# Substitutions in a minibinder against ubiquitin thioesterase OTU

The target was ubiquitin thioesterase OTU from Mesangiospermae.

Target sequence: MFISAGITGDGRCLFRSVVHGACLRAGRPVPKENVIQELADDLRTKVVKELIKRRTETEWFLEGDFETYVSDMRRSHVWGGEPELLMSSHVLKVPITVSMWDKRTRCIKAIAEYGHEEYGNEKPVSVLYHDYGHYDLLKTPPLT

Starting binder sequence: NEIADELRVRALRASQRAGRTVKKLGKKGKWDRRVRRLAKRFLKAYHKFIRLQRGAAKGEPLDIDEMRSLLAEMESLLAQLQALQ

A model of the two together, with the target as the first chain:
């Protein structure tokens, strides 16, 4: 999905965004950057285990060979996408909503939902998809 | 790019609908050769679409016409899958 078009240089964007959103959902302070990074790497590991556990449900939409895909996804710099969002929802047992800034209406619009059917609609973990195809809570406009 | 963002949203929605449709077909025991062929074609178009987004993120020119073509193929294949459920 667009989800897999992350930023150059660091593939942790999706997992960091999910961890950040999960902390906010739990009413917990956002941890220091090094802790967020550790939690993101831990989430990635659990997501890979979940992909393997649910292989019969997920294999059909993964790009390429399943074993190669999960082996690559274990690496901290590999970009996550739609399969990893769904697995994150299962790992955390919460719904996840992806939103995007719509320049025409000047508001945030929800564009995808994961885990809704199993974990309900209440207080989803929210992540923002932005222009460059990665997940972020970006508030600063681009420099001219 | 507002046009590119619209196409991206439609591709995401098509992907999610295809996933739900394939899951439904599988539960009904309809995971046959025809369904598998349609799903494979959908994924081929979808993964090409994603590769275009990854290229754009690395600074490659974004081909809007190719995005439109891939999305049209995805939406057509989704409709065919939905007709089989």

None of these binders was made or assayed; all structures and binding outcomes were computed.

## R8F and L43F

Predicted binding after R8F and L43F was far stronger than that of the starting design. In helix 1, the binder's R8 had only grazed target Y129 and D131, whereas F8 settled against Y129. In helix 2, F43 lay against target W60 and F61, as L43 had. Elsewhere, binder R13, H47 and Q53 gained hydrogen bonds to the target, while S15 lost its bond to target E82.

Both phenylalanines met aromatic partners, which plausibly buried more nonpolar surface, but their contributions could not be separated. This mutant became the incumbent, the best design so far and the parent of the next mutant.

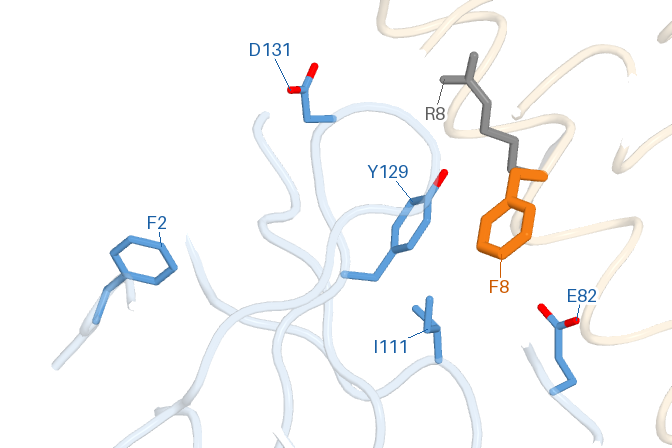
R8F near target Y129 and D131, with the old side chain in gray, the new one in orange and target residues in blue. Only one of the repeated predictions is pictured each time, with dashes for its possible hydrogen bonds; the description keeps to bonds found in a majority of the models.

## R54G

Benchmarked against the incumbent, the R54G mutant ranked lower for predicted binding. From helix 2, R54 had rested on target W79 and hydrogen-bonded to the backbone of target G80. Glycine kept no lasting contact. Arginine can lie along an indole ring while its tip donates a hydrogen bond, and losing both roles probably explained the drop, although glycine may also have loosened the helix. R54 was retained.

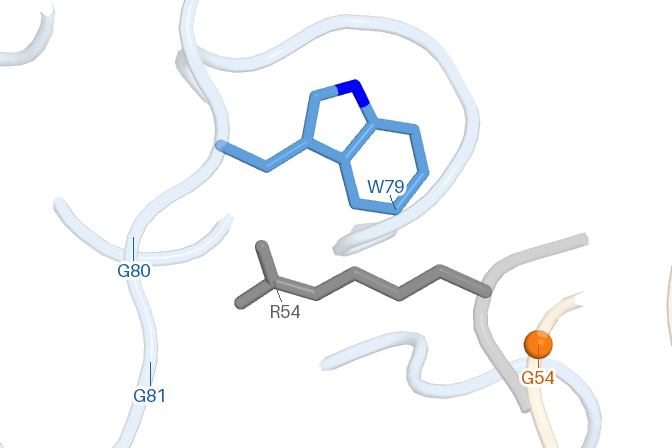
R54G beside target W79, G80 and G81.

## Q16Y and R54W

When introduced together, Q16Y and R54W greatly impaired modelled binding. In helix 1, Y16 preserved the glutamine's contact with target A112 and its hydrogen bond to the E113 backbone, and added packing against E113. W54 still met target W79 but no longer bonded to G80. Among several shifts elsewhere, binder Q53 lost its hydrogen bond to target Y129, and binder D5 gained a salt bridge to target K103.

The missing G80 bond echoed R54G and suggested that covering W79 was not enough, but Q16Y could have shared the blame. The incumbent stayed.

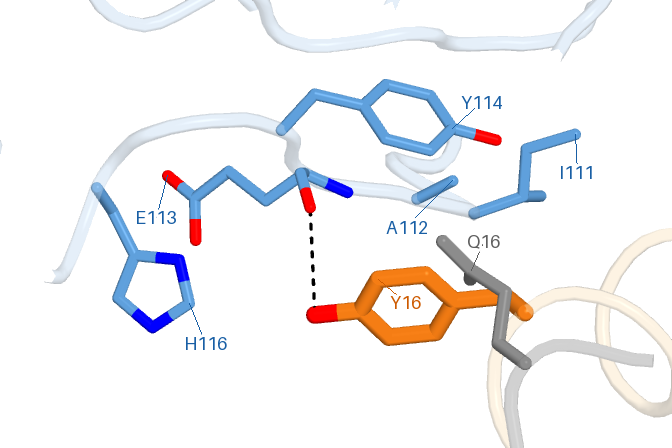
Q16Y alongside target A112, E113 and Y114.

## H47N and R68E

For H47N with R68E, binding was expected to hold about level. In helix 2, H47 had hydrogen-bonded to the backbone at target F61 and E63 and touched L62 and E63. The smaller asparagine, also a hydrogen-bond donor, kept the F61 bond and the E63 contact, which apparently sufficed. Binder position 68, in helix 3, had no stable target partner with either charge. Neither substitution was carried forward.

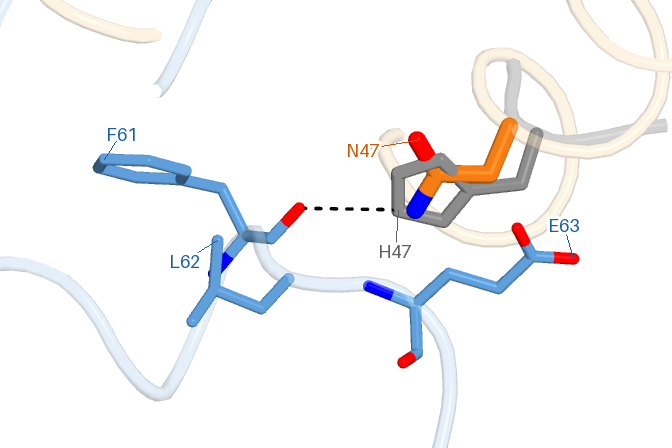
H47N next to target F61, L62 and E63.

## F43W and R51K

With the binder carrying F43W and R51K, its predicted affinity held roughly steady. W43 covered the same target W60 and F61 as the phenylalanine, and K51, also in helix 2, preserved the salt bridge to target E63. Binder R13 lost its hydrogen bond to the target A110 backbone without evident cost. Each substitution conserved its side chain's character, aromatic or cationic, which probably explained the tolerance. The incumbent was unchanged.

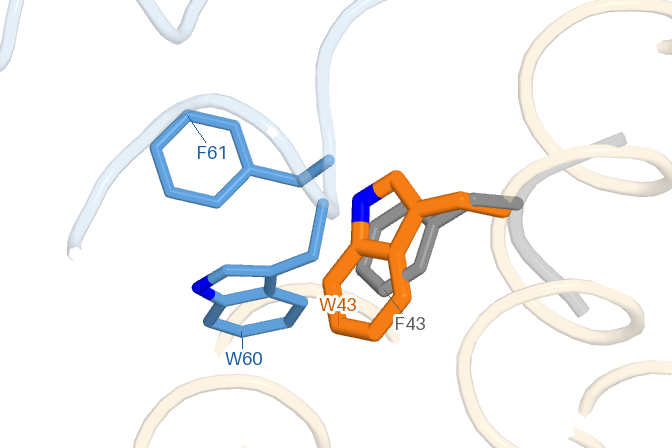
F43W against target W60 and F61.

## G26R

There was reason to expect that G26R made binding stronger. G26, in helix 1, had made no persistent contact, whereas arginine reached across to hydrogen-bond with the backbone of target T56. A long donor suits an exposed backbone carbonyl, and replacing glycine may also have steadied the helix. Because the substitution came alone, the gain could be assigned to it, and this mutant became the incumbent.

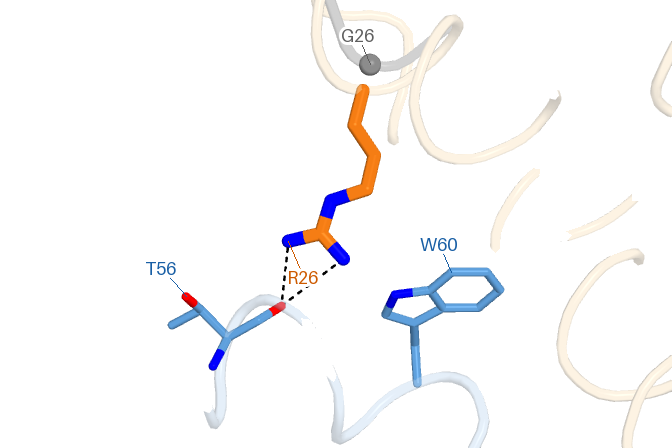
G26R near target T56 and W60.

## E2Q

Computed binding after E2Q was about the same. Near the binder's N terminus, E2 had brushed target K103, and Q2 brushed target R104 instead. Neither formed a firm interaction, so the charge seemed to matter little at this edge. E2Q was set aside.

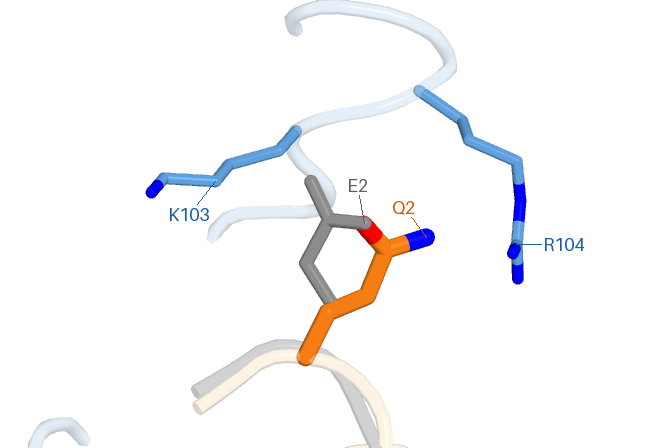
E2Q with target K103 and R104.

## R13V and Q16Y

Compared with the incumbent, the mutant bearing R13V and Q16Y ranked lower for predicted binding. In helix 1, V13 sat against target I111, which R13 had only skimmed. Y16 spread over target A112, E113 and Y114 but lacked the glutamine's hydrogen bond to the E113 backbone. Binder L12 also traded target A112 for Y129.

Q16Y had now appeared in two weaker mutants. The E113 bond had survived in the earlier one, so its loss could not explain both. L12 left A112 each time, hinting that the bulky tyrosine disturbed nearby packing, though Q16Y was never tried alone. Both substitutions were dropped.

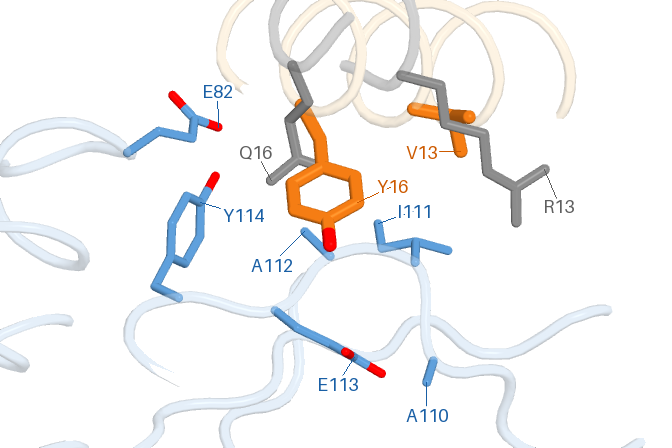
Q16Y and R13V along target I111, A112, E113 and Y114.

## G19R and F43M

Introduced into the incumbent, G19R and F43M improved predicted binding. G19, in helix 1, had scarcely reached target W60. R19 lay against W60 and F61 and formed a salt bridge with target E82. M43 kept the phenylalanine's contacts with W60 and F61, while binder H47 lost its hydrogen bond to the target E63 backbone.

Arginine suits a site where aromatic rings adjoin a carboxylate, and flexible methionine may have helped accommodate it. The new contacts belonged to R19, but no mutant isolated its effect. Both substitutions entered the new incumbent.

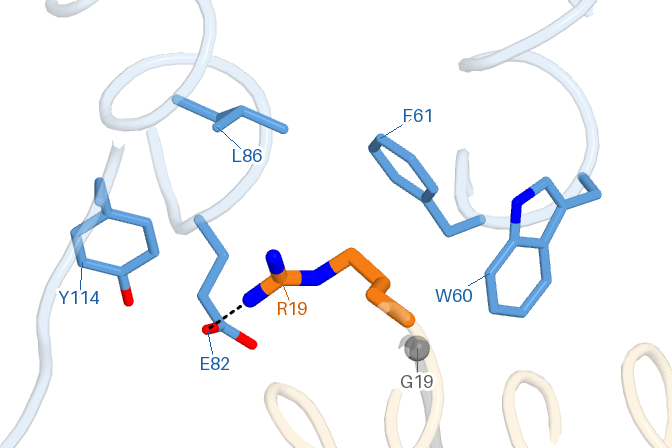
G19R among target W60, F61 and E82.

## A39W and A57S

For A39W with A57S, both in helix 2, binding was expected to fall sharply. A39 had rested on target W60; W39 also reached F61 and hydrogen-bonded to the W60 backbone. However, although binder R26 gained contact with W60, binder W31 and M43 lost it, and H47 lost its bond to target F61. S57 only skimmed target W79 and Y132, against which alanine had fitted.

The tryptophan may have crowded out its neighbours, and serine may have been too polar for its aromatic surroundings. Either could have outweighed the added contacts, and neither was kept.

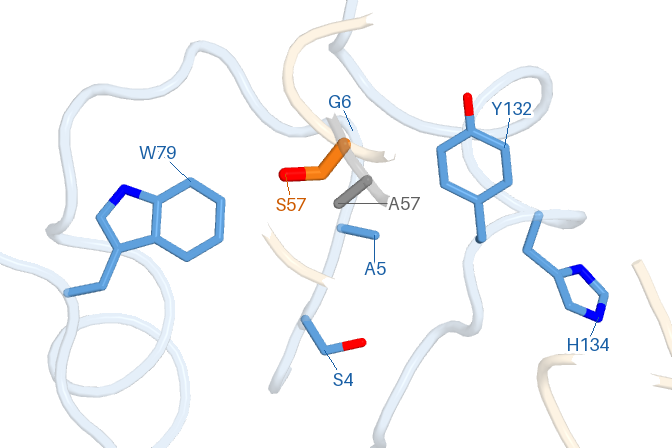
A57S near target W79 and Y132.

## L12N and A56G

With L12N and A56G in the binder, predicted affinity fell. In helix 1, L12 had nestled against target E82 and I111, whereas asparagine made only glancing contact. In helix 2, G56 largely gave up the alanine's contact with target Y132. Binder Y46 also lost its hydrogen bond to target E82. A polar amide was probably a poor replacement for leucine beside an isoleucine, though this pair alone could not apportion the loss. The incumbent stood.

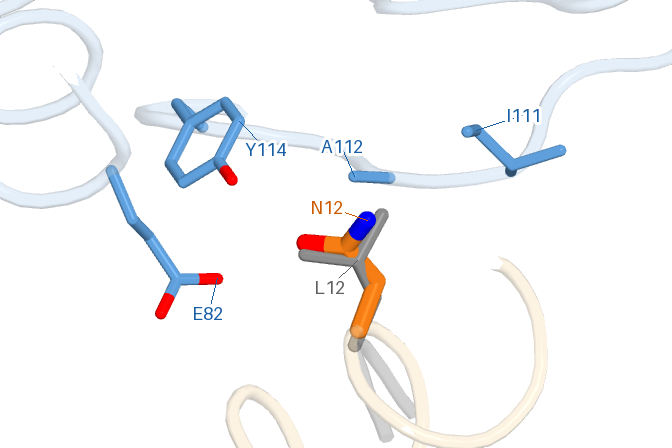
L12N facing target E82, I111 and Y114.

## E2Y and V22E

The predictions suggested that E2Y and V22E made binding neither appreciably stronger nor weaker. Y2 leaned on target R104, replacing the glutamate's faint contact with K103, and binder D5 gained a salt bridge to K103. In helix 1, E22 touched target W60 as valine had, presumably through its methylene groups. The contacts did not explain why the additions brought no gain. Neither substitution was adopted.

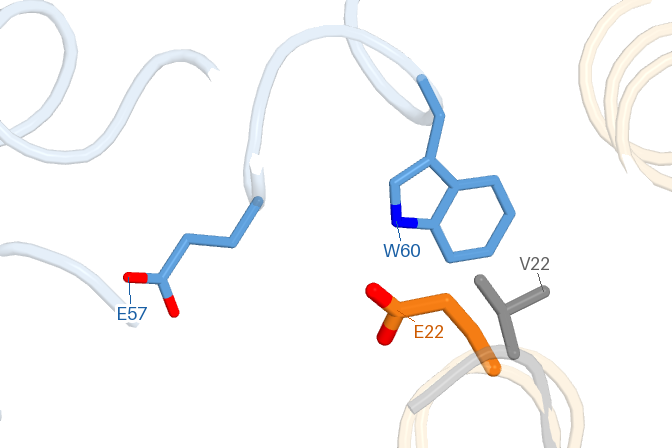
V22E beside target E57 and W60.

## R13K and A56G

Modelled binding after R13K and A56G was essentially unchanged. R13 had no stable target contact in this incumbent, and K13 merely grazed target A110 and I111. G56 again loosened the contact with target Y132. Unless lysine concealed a cost, A56G was tolerated, which pointed to L12N as the likelier cause of the earlier loss. The incumbent remained.

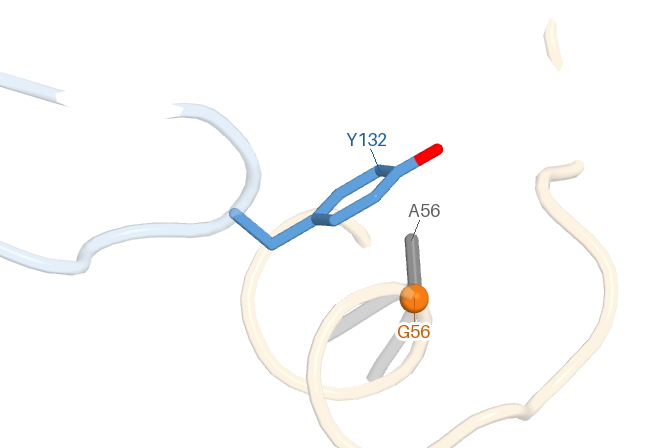
A56G next to target Y132.

## A57Y

Set against the incumbent, the A57Y mutant ranked about equally for predicted binding. Tyrosine kept the alanine's contact with target W79, but neither it nor binder A56 remained against target Y132. The larger ring may have compensated at W79. Position 57 evidently had room for more than a methyl group, but with no benefit predicted, alanine stayed.

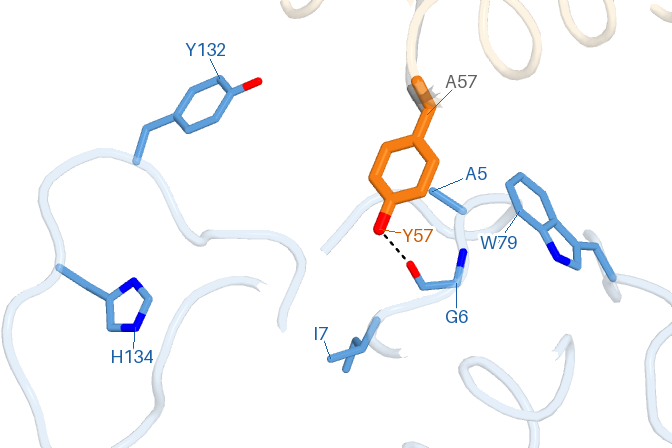
A57Y near target W79, Y132 and H134.

## L12G and A39V

When placed in the binder, L12G and A39V severely impaired predicted binding. G12 lost the leucine's contact with target E82 and retained only a trace of that with I111. V39 still touched target W60. Binder R19 slipped off target F61, while Q16 gained a hydrogen bond to target E82.

As with L12N, removing leucine probably cost hydrophobic packing. Yet both mutants that enlarged A39 had also fared far worse, so crowding there remained a possible contributor. The pair was rejected.

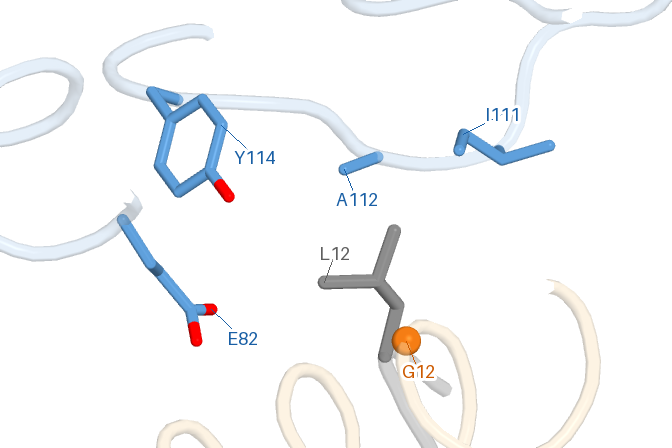
L12G opposite target E82 and I111.

## K58V

For K58V, binding was expected to stay about the same. Neither lysine nor valine at this helix 2 position engaged the target consistently, which probably explained the indifference. The substitution was not retained.

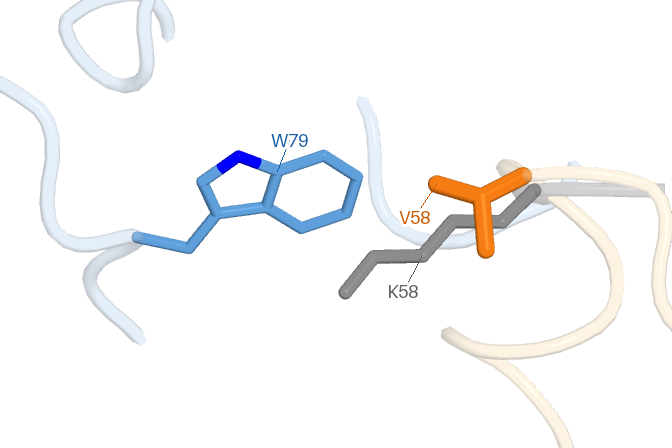
K58V shown with target W79.

## The final design

The best design overall was the incumbent established by G19R and F43M. It differed from the start by R8F, G19R, G26R and L43M, was predicted to bind far better, and had a confidently modelled interface.

Final binder sequence: NEIADELFVRALRASQRARRTVKKLRKKGKWDRRVRRLAKRFMKAYHKFIRLQRGAAKGEPLDIDEMRSLLAEMESLLAQLQALQ

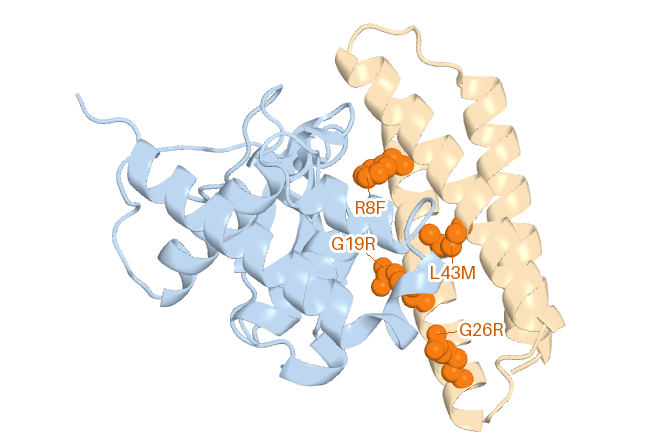
The whole final complex, with the target in pale blue, the binder in pale orange and side chains that differ from the start as orange spheres.

## What this target wanted from a binder

The predictions favored covering target W60 and F61 with nonpolar surface and surrounding them with polar interactions. Binder position 43 accepted methionine or an aromatic residue, beside a small alanine at 39. Arginine at 26 reached the target T56 backbone, and arginine at 19, introduced with M43, linked the aromatic patch to target E82. A hydrogen-bond donor at 47 and a positive charge at 51 matched the target F61 backbone and E63, respectively.

Elsewhere, the favored binder had leucine at 12 against target I111, phenylalanine at 8 against Y129, glutamine at 16 bonded to the E113 backbone, and arginine at 54 engaging both W79 and G80. Binder positions 2, 58 and 68 appeared permissive.

The predictions argued most directly against losing R54. They also disfavored a tiny or polar residue at 12, tyrosine at 16, added bulk at 39 and possibly serine at 57, although each of these warnings rested on paired substitutions.